# Mutating a minibinder against an archaeal nucleotide diphosphatase

The target, a nucleotide diphosphatase from Archaea: MKEVYFVTGNRDKYSEVNEIMGEKMNHVDLNLTEIQSGDIYEITKDKVKRAYEILGRPVVVEDIGFYLECLNKFPGPLIKFFISSIGIDGIYELVKNYKEKTAIVRCVVCYFDGNELHFFTGDVRGKIISPKGKENFGFDPIFQPDGKKKTLSQMGKEKHNVSHRGIAWRKFKDFLEKN

The starting minibinder, 76 residues long: NKLEELKKAYKKLEKAFKRFMRYAKTEEEVEKGYKYFEKIYLKVIELSKGVSKEIREKARELFEKVIKKTNKKLYQ

The predicted pose of the binder on its target:
């Protein structure tokens, strides 16, 4: 693999990405603060540029957005705060009161080599259902992708074939292999 | 004066680097040593802006070695 540093302080995120990439990525925790914005691309761009400024080496970062139709696309990039505030059980209890159960989950991967920014996006449409599954990573237990009978949590490692993270990181992997 | 301040910070970084590479052996020592080194490193990077690309790149080379040792110990 080319010399690229995955900049993250989240061990679970690092573990999933390694599974998707099929190898251990070079890793560094820079404890970067994130700007607050409704635009996930602004957040990811700022993070990757600050990471590159510190390292002076090719870097890649990831951000996640969680968009509830019933709440007019809230929380978007603020999903971590939403979960920390009311939990995934709380999110399900809120959403079940609406007819509209649709969510879109988005993974944005941004690579910067010092010359050009490259974005790789994975979007998955699905519905919020009651929590199911043994893995307790993020919102996976309450998100059922369209066309599937299971939540991401119920799929185990097979979720990488359909998840927002799987889609975005495979696009990045294909990009690295061609460039 | 800015160059003198940068040079002092870089010397502190070199001492932290040598101590880390020689003495940090357990996971706890590596984790603590990494955090200490990173703190000084970030100061050096900030002070180097508009002052010395040479010192900035030397600092980055030290950080790469610290990162490699840290990853080998903590994230095999």
């Amino acid at each position: 693999m080319k010399e690229v540093y995955f900049v993250t302080g989240n061990r679970d995120k690092y573990s999933e990405v390694n599974e998707i990439m099929g190898e251990k990525m070079n890793h560094v925790d820079l404890n970067l603060t994130e700007i607050q914005s409704g635009d996930i691309y602004e957040i990811t761009k700022d993070k990757v540029k600050r990471a590159y400024e510190i390292l002076g080496r090719p870097v890649v970062v990831e951000d996640i957005g969680f968009y509830l139709e019933c709440l007019n696309k809230f929380p978007g990039p603020l999903i971590k705060f939403f979960i920390s505030s009311i939990g995934i059980d709380g999110i399900y209890e809120l959403v079940k009161n609406y007819k509209e159960k649709t969510a879109i989950v988005r993974c944005v991967v941004c690579y910067f080599d010092g010359n050009e920014l490259h974005f790789f996006t994975g979007d998955v449409r699905g519905k919020i259902i009651s929590p199911k599954g043994k893995e307790n990573f993020g919102f996976d237990p309450i998100f059922q992708p369209d066309g599937k009978k299971k939540t991401l949590s119920q799929m185990g490692k097979e979720k990488h074939n359909v998840s927002h993270r799987g889609i975005a990181w495979r696009k990045f992997k294909d990009f690295l292999e061609k460039n | 004066n800015k160059l003198e301040e940068l040079k002092k910070a870089y010397k502190k970084l070199e001492k932290a680097f040598k101590r880390f590479m020689r003495y940090a052996k357990t996971e706890e020592e590596v984790e603590k040593g990494y955090k200490y080194f990173e703190k000084i490193y970030l100061k050096v990077i900030e002070l180097s802006k508009g002052v010395s690309k040479e010192i900035r790149e030397k600092a980055r080379e030290l950080f790469e070695k610290v990162i490699k040792k840290t990853n080998k110990k903590l994230y095999q």

The site combined a target loop, running from Lys24 through His27, Val28, Asp29 and Leu30, with a helix end spanning Glu53 to Arg57. Target Arg11 lay at one edge. The binder met this mix of hydrophobic side chains, charges and exposed backbone mainly with its second and third helices. All structures and changes in binding described here were computed from predicted interfaces, not measured.

1. The first variant combined K49R and R56K, and predicted binding was about the same. Arginine at binder loop position 49 kept the lysine's salt bridge to target Glu53, though not its packing. Position 56 had no consistent target contact with either side chain. Both swaps preserved charge, which may explain the tolerance. The starting design remained the current lead.

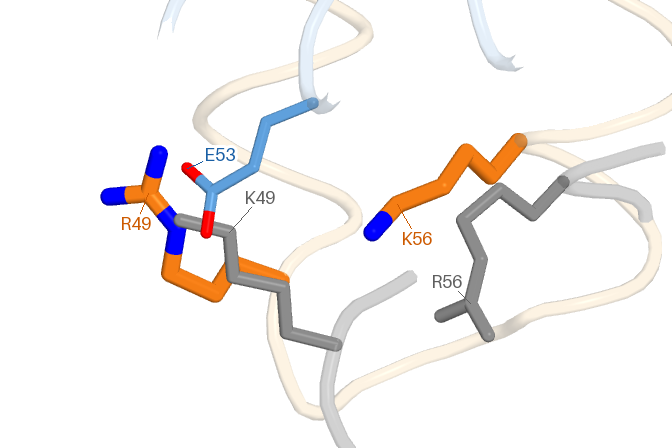
K49R and R56K with target Glu53, showing old side chains in gray, new ones in orange and target residues in blue. Only one of the repeated predictions is pictured each time, with dashes for its possible hydrogen bonds; the text goes by what most predictions agree on, which may be fewer bonds.

2. With R60D and Y75L, the binder was predicted to bind far more weakly. On helix 3, Arg60 had hydrogen-bonded to the backbone of target Glu53 and rested against Leu55 and Gly56, while Tyr75 had leaned on target Arg11 and His27. The variant could not be placed reliably, so its contacts were unknown, and neither mutation could be singled out.

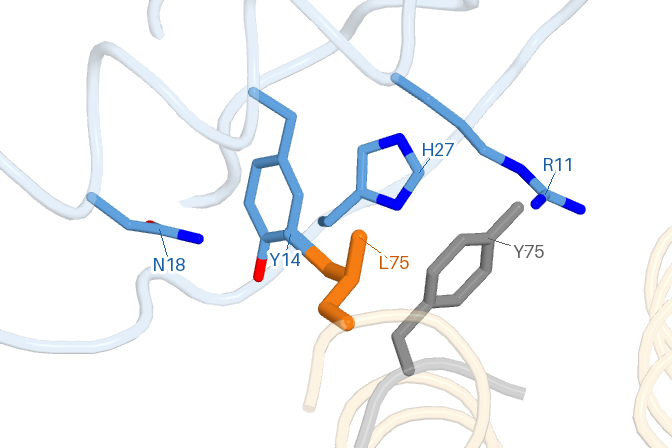
Y75L with target Arg11, Tyr14, Asn18 and His27.

3. Pairing K49L with N71D was expected to reduce affinity sharply. Leucine could not replace binder Lys49's salt bridge to target Glu53, and aspartate lacked the amide of binder Asn71, which had hydrogen-bonded to the backbone of target His27. Either loss might have mattered, but the modelled complex was too uncertain to tell.

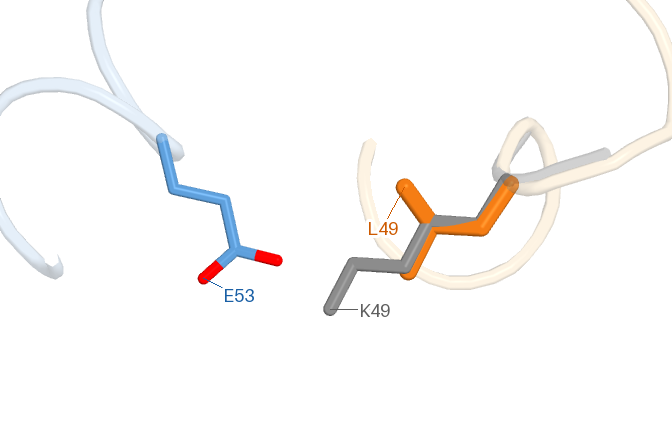
K49L beside target Glu53, with the variant superimposed on the earlier design's pose.

4. E64D and I67L made the modelled interaction stronger. On helix 3, the shorter Asp64 kept the salt bridge to target Arg57 but stopped packing against it, while Leu67 touched target Tyr5 as well as Val28. Elsewhere, binder Lys35 gained a salt bridge and a backbone hydrogen bond with target Asp29. Broader hydrophobic contact may have helped, though the mutations were not tested separately. Both were carried into the current lead.

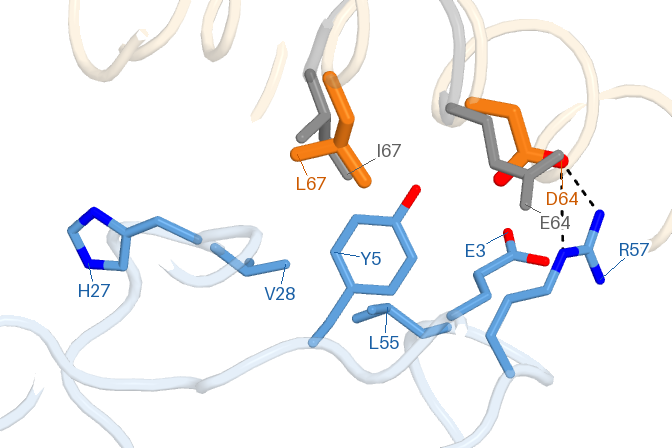
E64D and I67L with target residues including Tyr5, Val28, Leu55 and Arg57.

5. The variant carrying Y34K and N71G was expected to be a much weaker binder. Binder Tyr34 and Asn71 had hydrogen-bonded to the target loop's backbone at Asp29 and His27, respectively. No dependable binding arrangement emerged without them. Losing both holds on the loop was a plausible cause, and glycine may also have loosened helix 3.

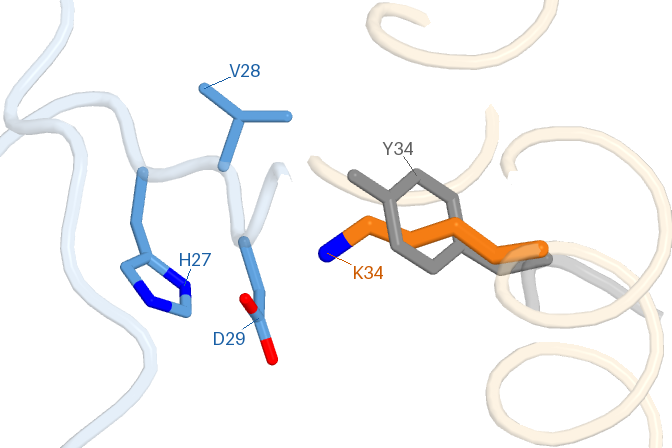
Y34K with target His27, Val28 and Asp29.

6. After K49Y alone, predicted binding was far weaker. The tyrosine lay against target Glu53 and hydrogen-bonded to its backbone, but the lysine's salt bridge was gone. Given that arginine had been tolerated here, this suggested that a positive charge facing Glu53 was worth more than the replacement contacts.

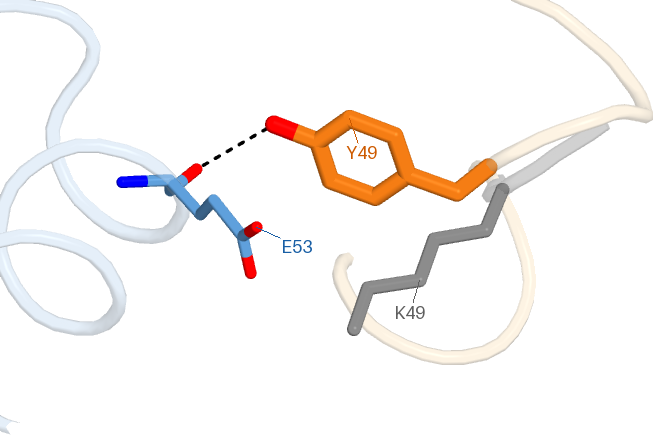
K49Y beside target Glu53.

7. F63V was expected to reduce affinity greatly. Phe63, on binder helix 3, had pressed against target Leu55, whereas valine made no lasting target contact. Binder Tyr34 and Lys35 also lost their hydrogen bonds to target Asp29. Valine was probably too short to span the gap, despite being hydrophobic.

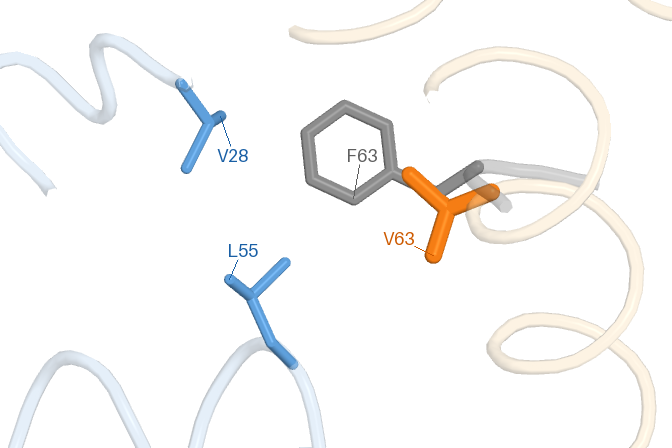
F63V with target Val28 and Leu55.

8. With Y41H and L67I, the modelled interaction became much weaker. Tyr41, on binder helix 2, had packed against target Ile54 and hydrogen-bonded to its backbone. The binder now shifted, leaving His41 against target Gln36 and Ile67 out of contact with target Tyr5 and Val28. Because isoleucine had reached Val28 in the starting design, losing Tyr41 seemed the likelier cause, though it was not isolated.

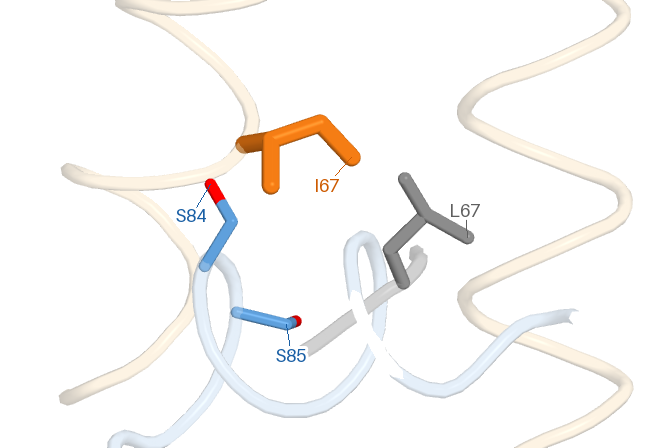
L67I with target Ser84 and Ser85, with the earlier binder superimposed on the new pose.

9. The E38R variant was predicted to bind more tightly. Glu38, on binder helix 2, had only rested against target Leu30. Arginine kept that contact and added a salt bridge to target Asp29 and a hydrogen bond to its backbone, taking over both roles from binder Lys35. Replacing a negative charge with a positive one beside Asp29 probably accounted for the gain. This variant became the current lead.

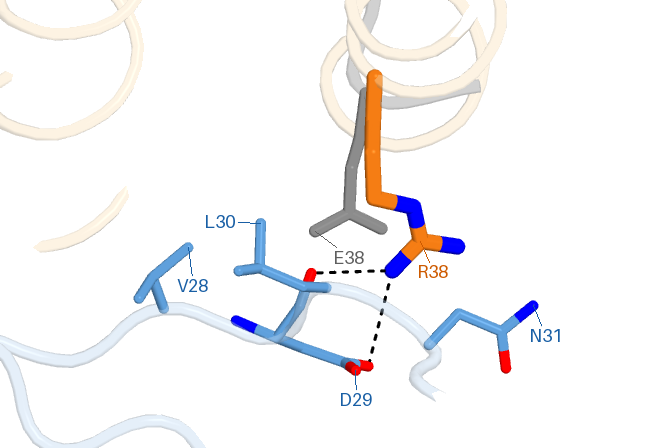
E38R with target Val28, Asp29, Leu30 and Asn31.

10. Together, D64I and L67I were expected to enhance affinity. Binder position 64 gave up its salt bridge to target Arg57 and instead nestled against Tyr5, Leu55 and Arg57. Ile67 touched target Tyr5 and Val28, just as leucine had. The contacts suggested that a hydrophobic residue suited position 64, although the gain belonged to the pair. Both mutations joined the current lead.

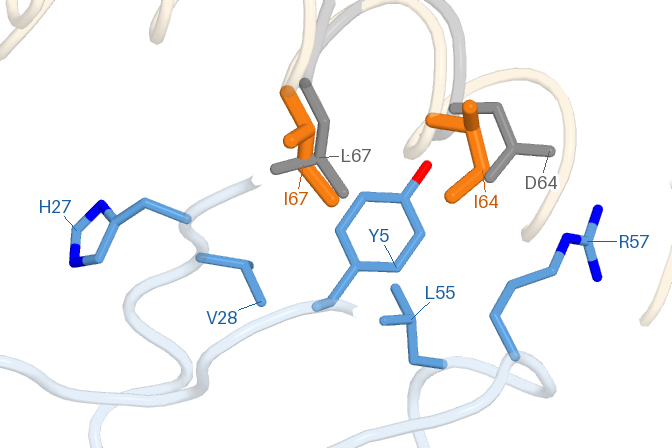
D64I and L67I with target Tyr5, His27, Val28, Leu55 and Arg57.

11. L42D left predicted binding far weaker. Leu42, on binder helix 2, had sat against target Ile54, but aspartate found no stable partner. Binder Arg38's hydrogen bond also moved from the backbone of target Asp29 to that of Leu30. A short, charged side chain was presumably a poor match for this nonpolar patch.

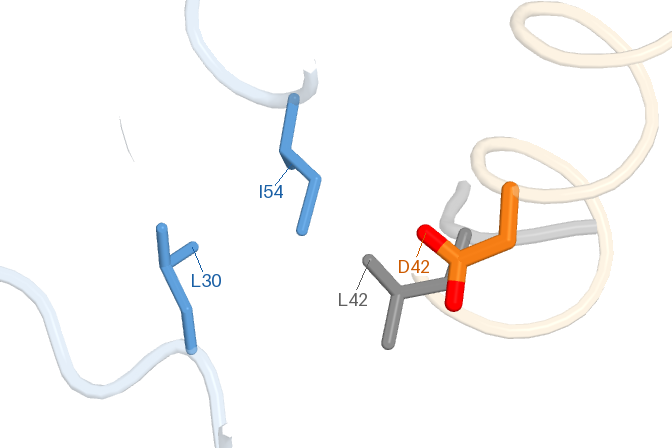
L42D with target Leu30 and Ile54.

12. With I67K, the design was expected to be a much weaker binder. Lysine still touched target Val28 but lost Tyr5, and neighbouring binder Ile64 lost contact with target Leu55. The charge probably disrupted a hydrophobic cluster that had accommodated either leucine or isoleucine.

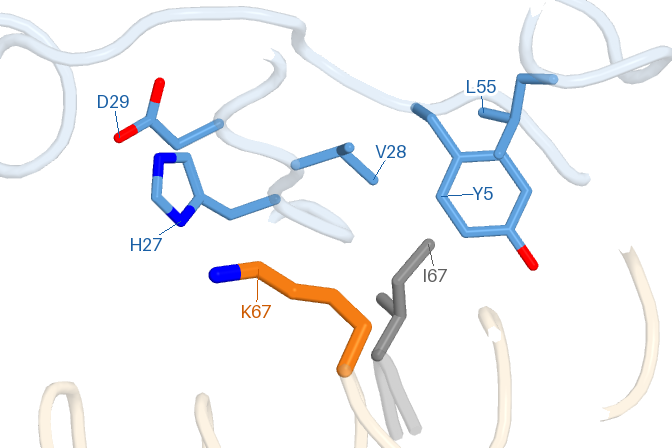
I67K with target residues including Tyr5, Val28 and Leu55.

13. I45A and Y75L weakened the modelled interaction. Binder Ile45 had only grazed target Glu53 and Ile54, and alanine made no consistent contact. Binder Leu75 kept the tyrosine's contacts with target Tyr14 and His27, along with its main-chain hydrogen bond to Lys24, but no longer reached Arg11. The smaller footprint may have mattered, though I45A could also have contributed.

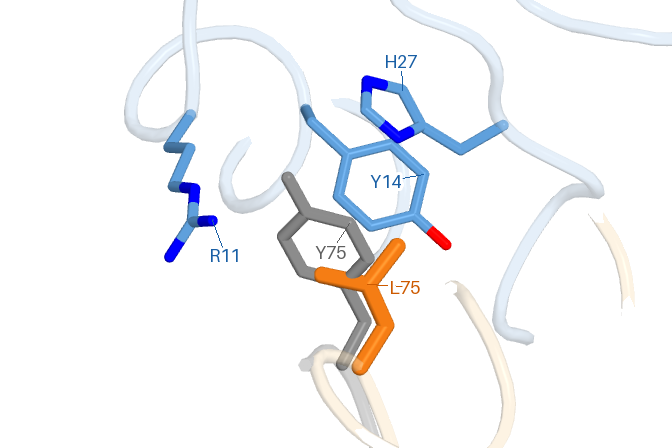
Y75L with target Arg11, Tyr14 and His27.

14. The variant with Y34W and R60L was predicted to bind much more weakly. Binder Trp34 lay against target Val28 instead of hydrogen-bonding to the Asp29 backbone. Binder Leu60 touched target Leu55 and Arg57 but could not make arginine's hydrogen bond to the Glu53 backbone. Binder Arg56 picked up that bond, apparently without making up for the losses, which included packing by binder Tyr41, Phe63 and Ile64.

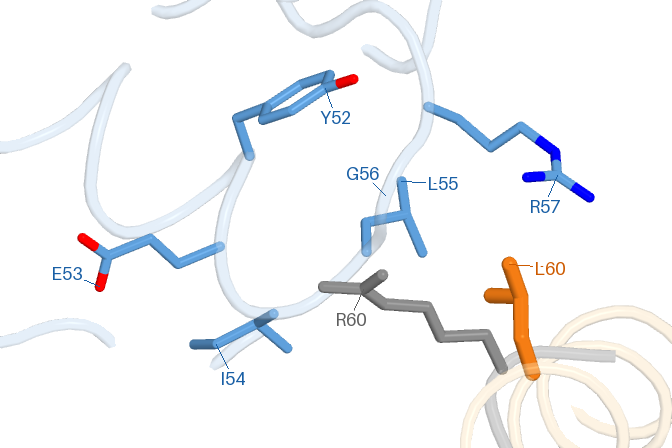
R60L with target residues Tyr52 through Arg57.

15. Y34F combined with R38F was expected to reduce affinity steeply. The mutations removed the hydroxyl and guanidinium groups through which binder Tyr34 and Arg38 had held target Asp29. That loss was a reasonable explanation, but the variant's position on the target was too uncertain to reveal new contacts.

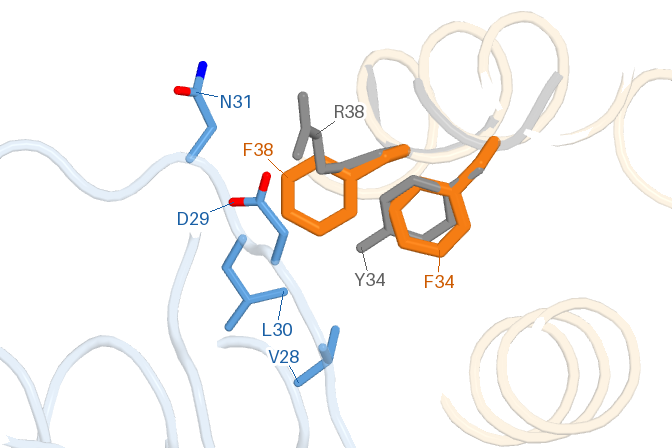
Y34F and R38F with target Val28 through Asn31, with the variant superimposed on the earlier design's pose.

16. For Y34W alone, predicted binding was weaker. Tryptophan again met target Val28, giving up the tyrosine's packing and hydrogen bond at Asp29, so a larger ring seemed no substitute for a well-placed hydroxyl. The decline was smaller than in variant 14, implying that R60L had added its own penalty there.

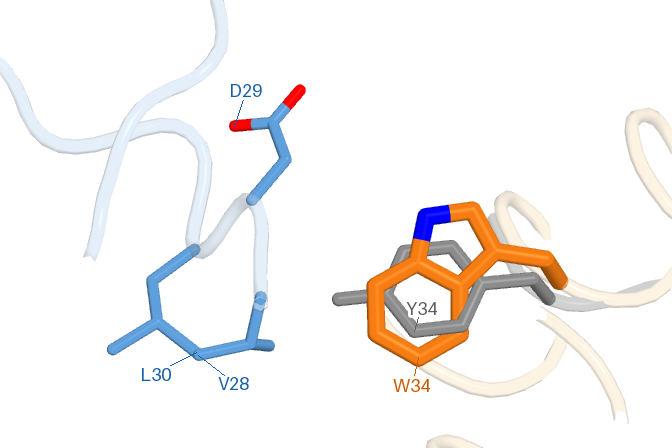
Y34W with target Val28, Asp29 and Leu30.

The best design overall was variant 10, which had a confidently modelled interface and was predicted to bind far more tightly than the start. Because position 67 had returned to isoleucine, its net mutations were E38R and E64I.

The final sequence: NKLEELKKAYKKLEKAFKRFMRYAKTEEEVEKGYKYFRKIYLKVIELSKGVSKEIREKARELFIKVIKKTNKKLYQ

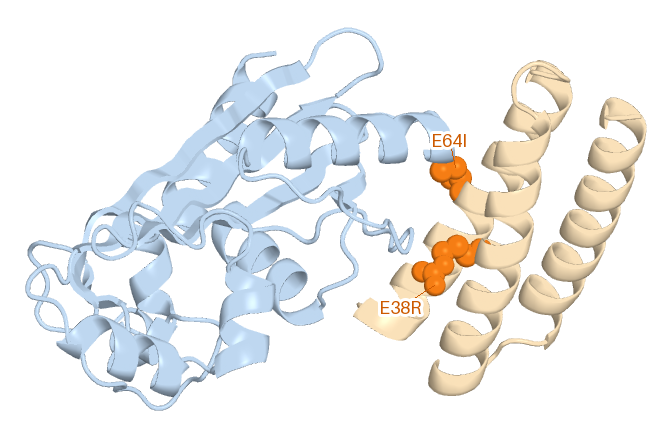
The final complex, with the target in pale blue, the binder in pale orange and side chains that differ from the start as orange spheres.

For this target, the predictions favored a hydrophobic centre on the binder. That meant leucine at 42 against target Ile54, a large phenylalanine at 63 across Val28, Leu30 and Leu55, isoleucine at 64 against Tyr5, Leu55 and Arg57, and isoleucine or leucine at 67 against Tyr5 and Val28.

Around that centre, they favored positive charges at binder positions 38 and 49, facing target Asp29 and Glu53. They also favored keeping the side chains that hydrogen-bonded to exposed target backbone: binder Tyr34 to Asp29, Tyr41 to Ile54, Arg60 to Glu53 and Asn71 to His27. Binder Tyr75 covered the edge formed by target Arg11, Tyr14 and His27. The evidence for positions 41, 71 and 75 came only from paired mutations and was less certain.

The changes to avoid, according to the predictions, were putting charge at binder positions 42 or 67, shrinking Phe63, neutralizing position 49, and trading hydrogen bonds to the target backbone for nonpolar bulk.